The surface this nanobody covered was a patch of helices, with an adjoining loop, on the 2-oxo-4-hydroxy-4-carboxy-5-ureidoimidazoline decarboxylase of Sporolactobacillus laevolacticus. Every structure and every effect on binding you'll hear about was predicted by computer, and none was measured.

Here is the target: MKLETLNAAATEKFVQLLDGIFEHSPWIVAETAKLKPFSSVDELFGAMESVVTSATHEQKATLINAHPRLGSAGKMTKNSTGEQQGAGLRNLEEEEAAAFSELNAEYEKTFDFPFIMAVRGKTKSEIYAVMKTRLSNAKKDEFETAIEEILQIAHFRLDDLLQAGDK

And here is the starting nanobody: QVQLVESGGGLVQPGGSLRLSCVASGFTFSKYTMNWFRQAPGKEREFVAGVTSRGGLKYYADSVKGRFTVSRDDAKNTVYLQMNSLKPEDTGVYYCKRDPTSGGGDLWGQGTQVTVSS

Structure prediction before any mutation:
């Protein structure tokens, strides 16, 4: 999709075209639409980032809680499935799946929200090490880290959507 | 030219130390998370250590935690791996990896050999 297509779209179409950039959170792209037009992908993402970072704590918590668990066999969006499959998280051996399940449970017990990480281009061993390290962080720092990871996921998805249109 | 070049490998006795360096060129180094991986003969590459952009978080595989320290110098476009208390099981080719971010994909160096043997 080309950037000019987004700039020319009415708000309703803009939101529809950017569906799936943020997990179950159409309000972000709806607010972003108010800032049209965008001169670059970086400017568009910067607008999205500003909407998220300026949101209330409750809105951010809802956004975090909309994300699937890493390494789970549960249903996910196509974007989340492809991302976790690329990191090897959909074909875990039994011992590996148990280890990830245990870490997810411990993380959620500690922080009261799911573990969020942009997994594109990462290996399951790297992801596991990051999960263990982040368990030791302060809850306030982890909340901010989760938001940063969501924005990285969104940035990857946005780049894919707009680079596909350039071909 | 976008590349990563590792150095500092060699032969060392058990209990010894080595410091690996990875020099980056052709991209904005400070924006990227940098990792070290290793590969023993006949095994898959495994994660060793990593450091986020701007050095905010350092993370380690269980097998090296407490013995290895990752660090970065953004002014020199360099990531380091200080390896202490080396064991024969640390033997392998050590690779520097740039994690992908917006505007750039992942990137691997060619590796540097580390051999721990008496």
């Amino acid at each position: 999709m080309k950037l000019e297509t987004l700039n020319a779209a009415a708000t309703e179409k803009f939101v529809q075209l950017l569906d799936g950039i943020f997990e179950h959170s159409p309000w972000i792209v709806a607010e972003t639409a108010k800032l049209k037009p965008f001169s670059s992908v970086d400017e568009l993402f910067g607008a999205m980032e500003s909407v998220v970072t300026s949101a209330t704590h409750e809105q951010k918590a809802t956004l975090i809680n909309a994300h699937p668990r890493l390494g789970s066999a549960g249903k996910m969006t196509k974007n989340s499935t492809g991302e976790q499959q690329g990191a090897g998280l959909r074909n875990l051996e039994e011992e590996e799946a148990a280890a990830f399940s245990e870490l997810n449970a411990e993380y959620e017990k500690t922080f009261d929200f799911p573990f969020i990480m942009a997994v594109r281009g990462k290996t399951k061993s790297e992801i596991y090490a990051v999960m263990k390290t982040r368990l030791s962080n302060a809850k306030k720092d982890e909340f901010e880290t989760a938001i940063e990871e969501i924005l990285q996921i969104a940035h990857f998805r946005l780049d894919d959507l707009l680079q596909a249109g350039d071909k | 030219q976008v590349q990563l070049v590792e150095s500092g490998g060699g032969l060392v006795q058990p209990g010894g130390s080595l410091r690996l360096s990875c020099v980056a060129s052709g991209f904005t180094f400070s924006k990227y998370t940098m990792n070290w991986f290793r590969q023993a003969p006949g095994k898959e590459r495994e994660f060793v250590a990593g450091v986020t952009s701007r050095g905010g978080l350092k993370y380690y595989a269980d097998s090296v935690k407490g013995r290895f320290t990752v660090s970065r110098d953004d002014a020199k476009n360099t990531v380091y791996l200080q390896m202490n208390s080396l064991k024969p099981e640390d033997t392998g080719v050590y690779y520097c990896k740039r994690d992908p971010t917006s505007g750039g994909g992942d990137l691997w160096g060619q590796g540097t050999q580390v051999t721990v043997s008496s």

Residues are numbered sequentially along each chain, without an antibody scheme. The target's loop ran from R120 to T123, followed by a helix carrying E126 and T133. The binder's framework and CDR2 lay along that helix, while CDR3 reached across the loop to a helix bearing the target's Q152, H155, F156 and D159. Mutations were always made in the binder, on the best design so far, which I'll call the reference.

We begin with T33D+S102P, which ranked higher than the start. In CDR3, S102 had hydrogen-bonded to the target's H155, whereas proline lay against both H155 and F156, a plausible fit for a nonpolar ring beside aromatic ones. Position 33, in CDR1, had no steady contact before or after. The binder's Y59 gained contact with the target's A129, while hydrogen bonds to the target's S125 and Q152 disappeared. Neither mutation could be credited alone, and both entered the reference.

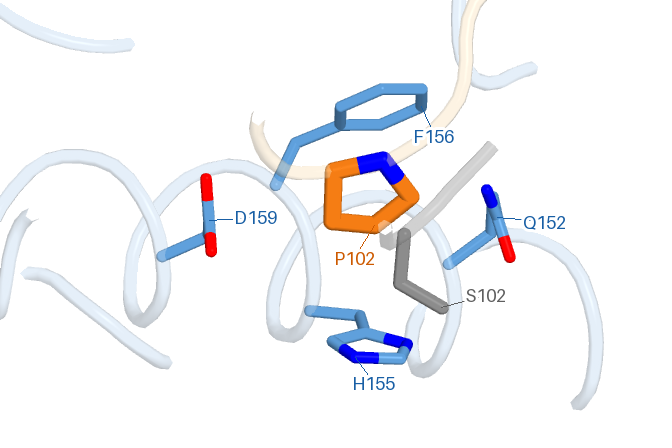
S102P is shown with the old side chain in gray, the new one in orange, and the target's Q152, H155, F156 and D159 in blue. The close-ups each come from a single predicted structure, whose polar contacts are dashed; the description keeps to bonds found in a majority of the models.

G103P, one step along CDR3, was a far poorer predicted binder. The glycine backbone had hydrogen-bonded to the target's D159, and with proline the complex could not be placed reliably. A second consecutive proline may have denied the loop the shape it needed.

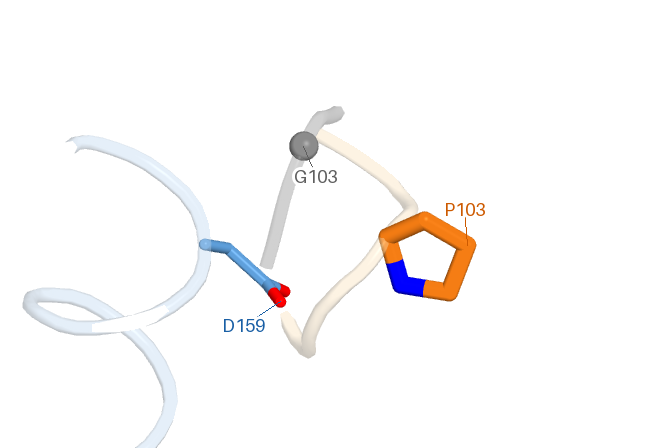
G103P is shown with the target's D159.

R54L+Y59W, both in CDR2, ranked much lower. R54 had only grazed the target's E148, but Y59 had rested on the target's A129, V130 and T133. Tryptophan might have been too bulky there, though without a trustworthy pose the cause remained open.

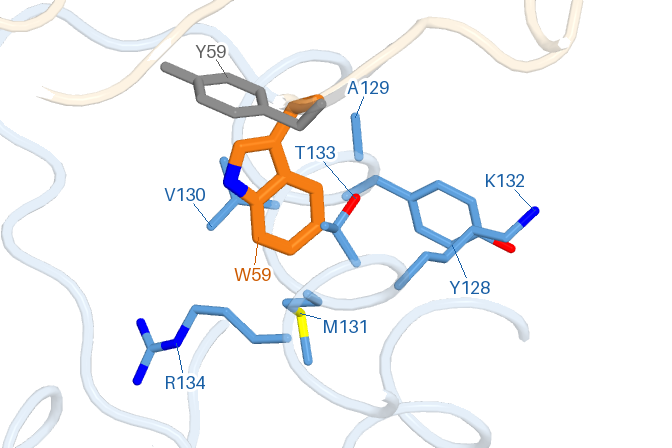
Y59W is laid onto the earlier design's pose, beside target residues Y128 through R134.

N35Q+D99S left the ranking about where it was. In CDR1, the longer glutamine packed against the target's E126, which N35 had only brushed in this reference. In CDR3, serine gave up a salt bridge to the target's K122 but also removed a negative charge near E126. Those effects may have cancelled, and the reference stayed.

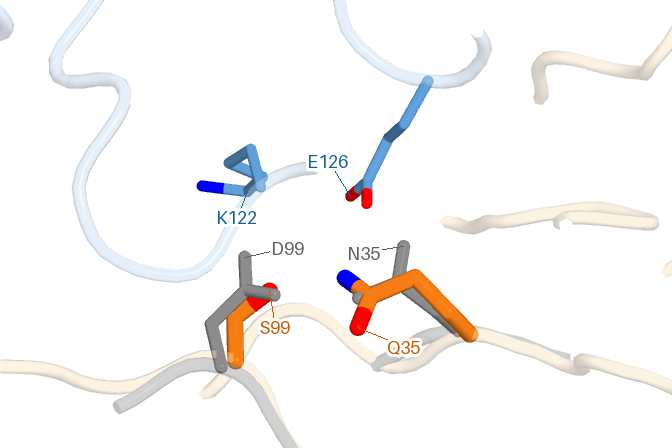
N35Q and D99S are shown with the target's K122 and E126.

T101S+G103N was computed to be roughly neutral. At CDR3 position 101, serine skimmed the target's F156 just as threonine had. N103 lost glycine's backbone hydrogen bond to the target's D159, suggesting that this bond was dispensable. Neither mutation was kept.

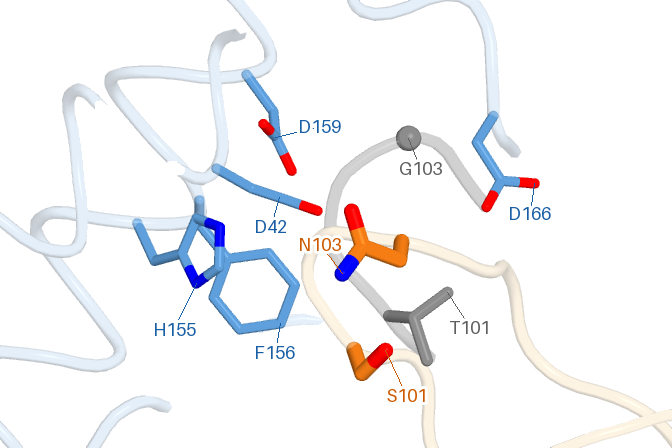
T101S and G103N are shown with target residues including H155, F156 and D159.

T101Q+G103S, at the same positions, was a better predicted binder. Where threonine had made only glancing contact with the target's F156, glutamine hydrogen-bonded to the target's Q152. S103, like N103, had no steady partner. The reach of glutamine's amide seemed the likelier explanation, although it was never tested alone. This design became the reference.

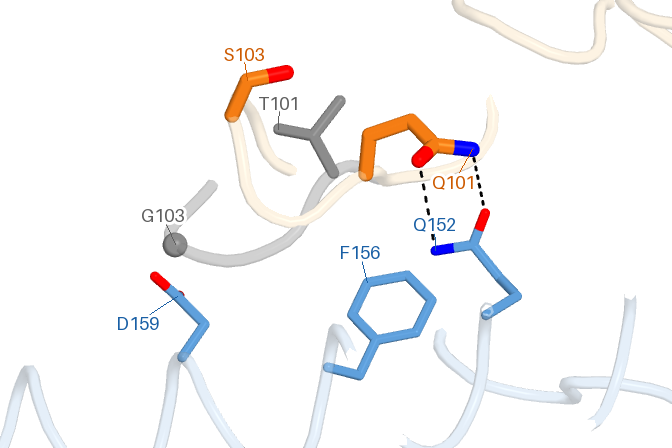
T101Q and G103S are shown with the target's Q152, F156 and D159.

D99Y was predicted to destabilize the complex severely. Tyrosine gave up the salt bridge to the target's K122, though it packed on K122 and F156 and hydrogen-bonded to the target's backbone at A118 and R120. Meanwhile, the binder's D33 lost the salt bridge it had by now formed with K122, and the binder's F37 and P100 slipped off the target's T123 and R120, respectively. Since serine had been tolerated alongside N35Q, I would suspect the ring's bulk more than the missing charge.

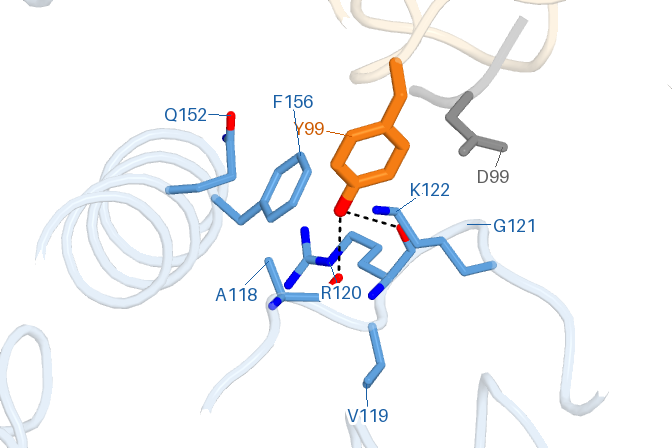
D99Y is shown with target residues A118 through K122, Q152 and F156.

N35I+P102R ranked far below the reference. N35 had been hydrogen-bonding to the target's E126, which isoleucine's side chain cannot do. Arginine found a salt bridge with the target's D42 and stayed against H155, but lacked proline's packing on F156 and D159. Either loss could have outweighed the new charge pair.

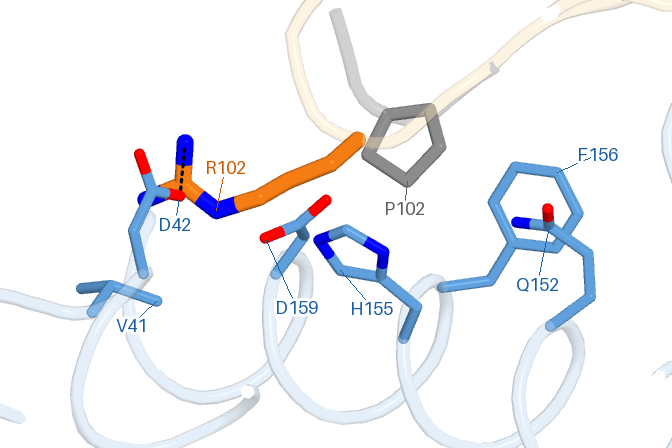
P102R is shown with target residues including D42, H155, F156 and D159.

L57W+Q101P was computed to be strongly unfavorable. In CDR2, L57 had leaned on the target's T133 and R134, while Q101 had supplied the hydrogen bond to the target's Q152. No dependable pose emerged, so crowding by tryptophan and distortion of CDR3 by proline were only possibilities.

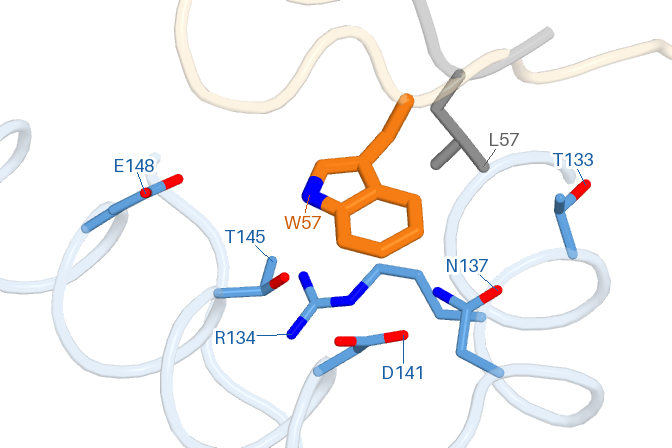
L57W is shown with target residues including T133, R134 and N137.

D33E on its own made a much poorer predicted binder. Aspartate had paired with the target's K122, and glutamate left no reliable pose to inspect. Notice that the charge was unchanged and the side chain just one carbon longer, which suggests that this site was sensitive to length.

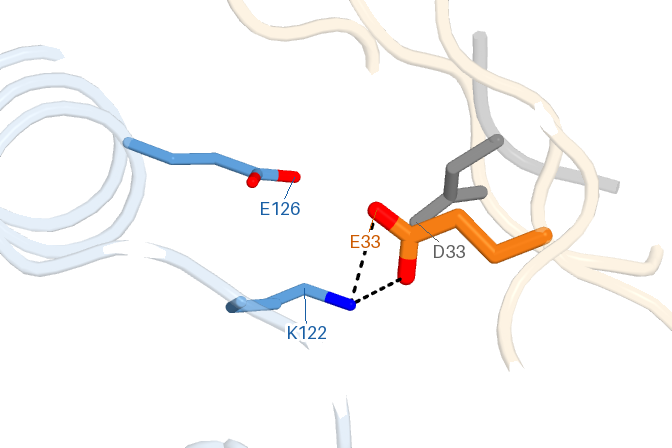
D33E is shown with the target's K122 and E126.

Q101S+D106P ranked far lower. Serine lost the hydrogen bond to the target's Q152, while CDR3 position 106 stayed at the fringe of the target's G121. The binder's F37 gained contact with the target's E126, but its D33 parted from K122 and its L57 from R134. Serine had earlier stood in for threonine without evident cost, so proline may have added to the damage by shifting the loop.

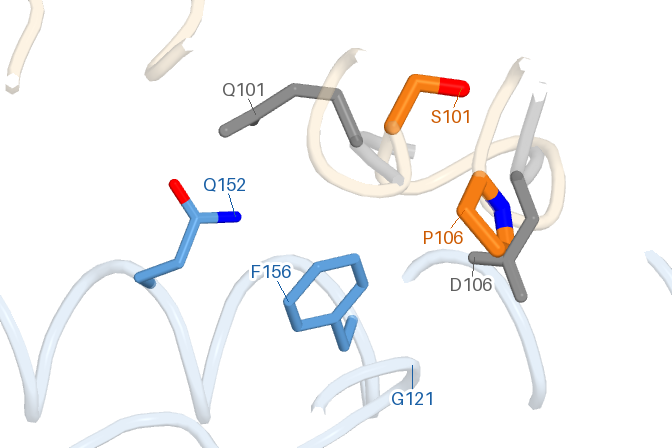
Q101S and D106P are shown with the target's G121, Q152 and F156.

D33Q was computed to be unfavorable. The neutral amide gave up the salt bridge to the target's K122 and hardly reached E126. The binder's N35 also lost its hydrogen bond to E126, and its L57 left the target's T133 and R134. Glutamate had fared worse still, so length apparently mattered beyond charge, perhaps because a longer acid would approach the negative E126.

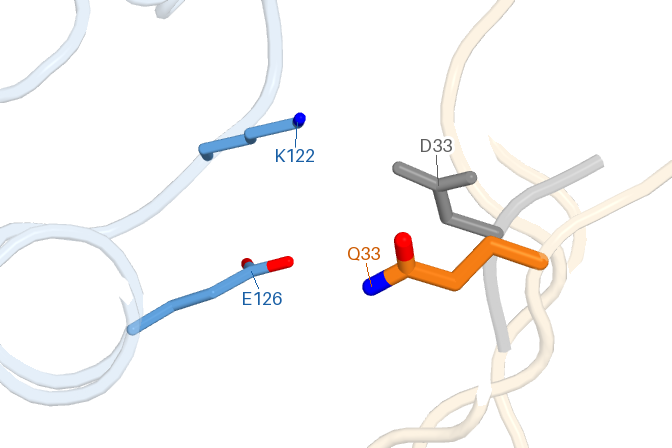
D33Q is shown with the target's K122 and E126.

D106E was predicted to stabilize the complex. Both acids made only marginal contact with the target's G121, so the contacts did not explain the gain. The mutation was carried into the reference.

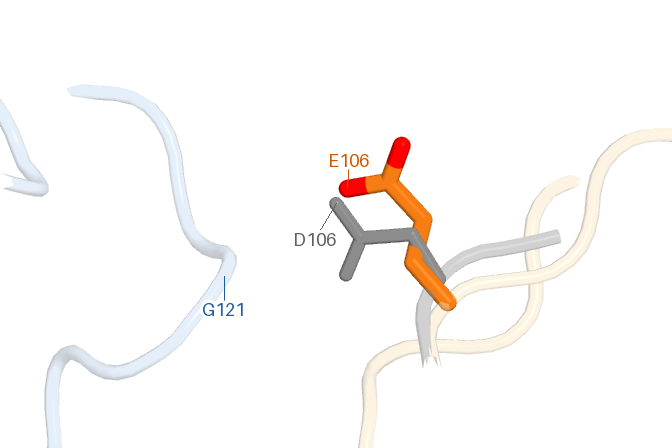
D106E is shown with the target's G121.

K97R+D99T, both in CDR3, ranked lower. Arginine preserved lysine's salt bridge to the target's E126 and its hydrogen bond to the backbone of G121. Threonine lost the salt bridge to the target's K122, as did the binder's D33, and the binder's P100 and P102 came away from the target's R120 and D159, respectively. Either the larger arginine or the branched threonine could have disturbed the fit.

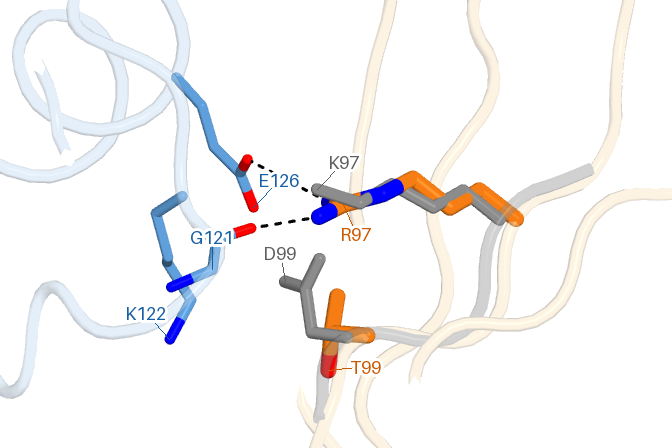
K97R and D99T are shown with the target's G121, K122 and E126.

L57Y+P100E was a far poorer predicted binder. Tyrosine abandoned leucine's place on the target's T133 and R134 and just brushed T145, while the binder's Y59 picked up T133. In CDR3, glutamate formed a salt bridge with the target's R120 and packed on F156, but lost proline's contact with G121. Poor aromatic fit or a floppier loop might have been responsible.

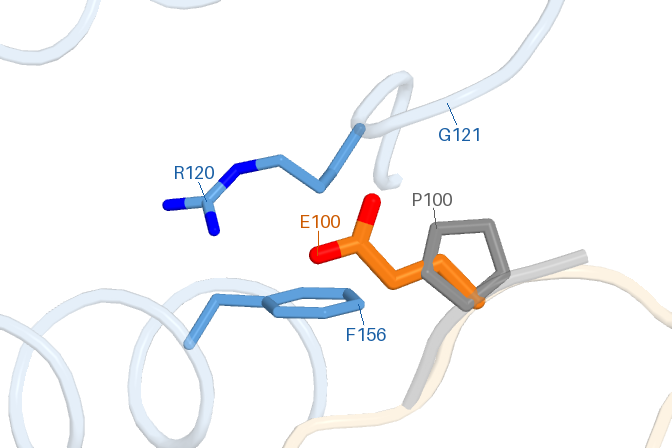
P100E is shown with the target's R120, G121 and F156.

The best design overall was therefore T33D+T101Q+S102P+G103S+D106E. It ranked far higher than the start, and its interface was predicted with confidence.

Here is its sequence: QVQLVESGGGLVQPGGSLRLSCVASGFTFSKYDMNWFRQAPGKEREFVAGVTSRGGLKYYADSVKGRFTVSRDDAKNTVYLQMNSLKPEDTGVYYCKRDPQPSGGELWGQGTQVTVSS

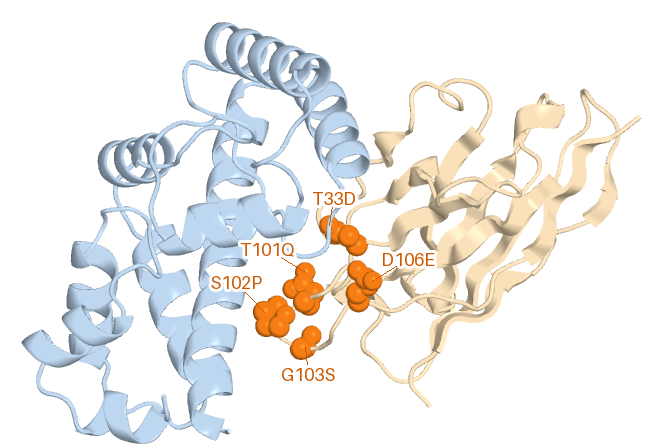
The final complex is shown with the target in pale blue, the binder in pale orange, and side chains that differ from the start as orange spheres.

So what did this target want? The predictions favored complementary charges around its K122 and E126: a short acid at binder position 33 facing K122, joined by the more negotiable D99, with the binder's K97 and N35 engaging E126. In CDR3, they favored P100 against the target's loop, a glutamine at 101 reaching Q152, and a compact proline at 102 on H155, F156 and D159. Serine was accepted at 103, and glutamate was preferred at 106 for no visible reason.

The best design also kept the binder's F37, F47, L57 and Y59 packed along the target from T123 to R134, and its D62 paired with the target's K132, although the framework positions were never varied. The predictions argued against longer side chains at 33, tyrosine at 99 and proline at 103. On the less certain evidence of paired mutations, they also discouraged larger aromatics at 57 or 59, proline at 101 or 106, and trading the prolines at 100 and 102 for charged residues, even ones that made a new salt bridge.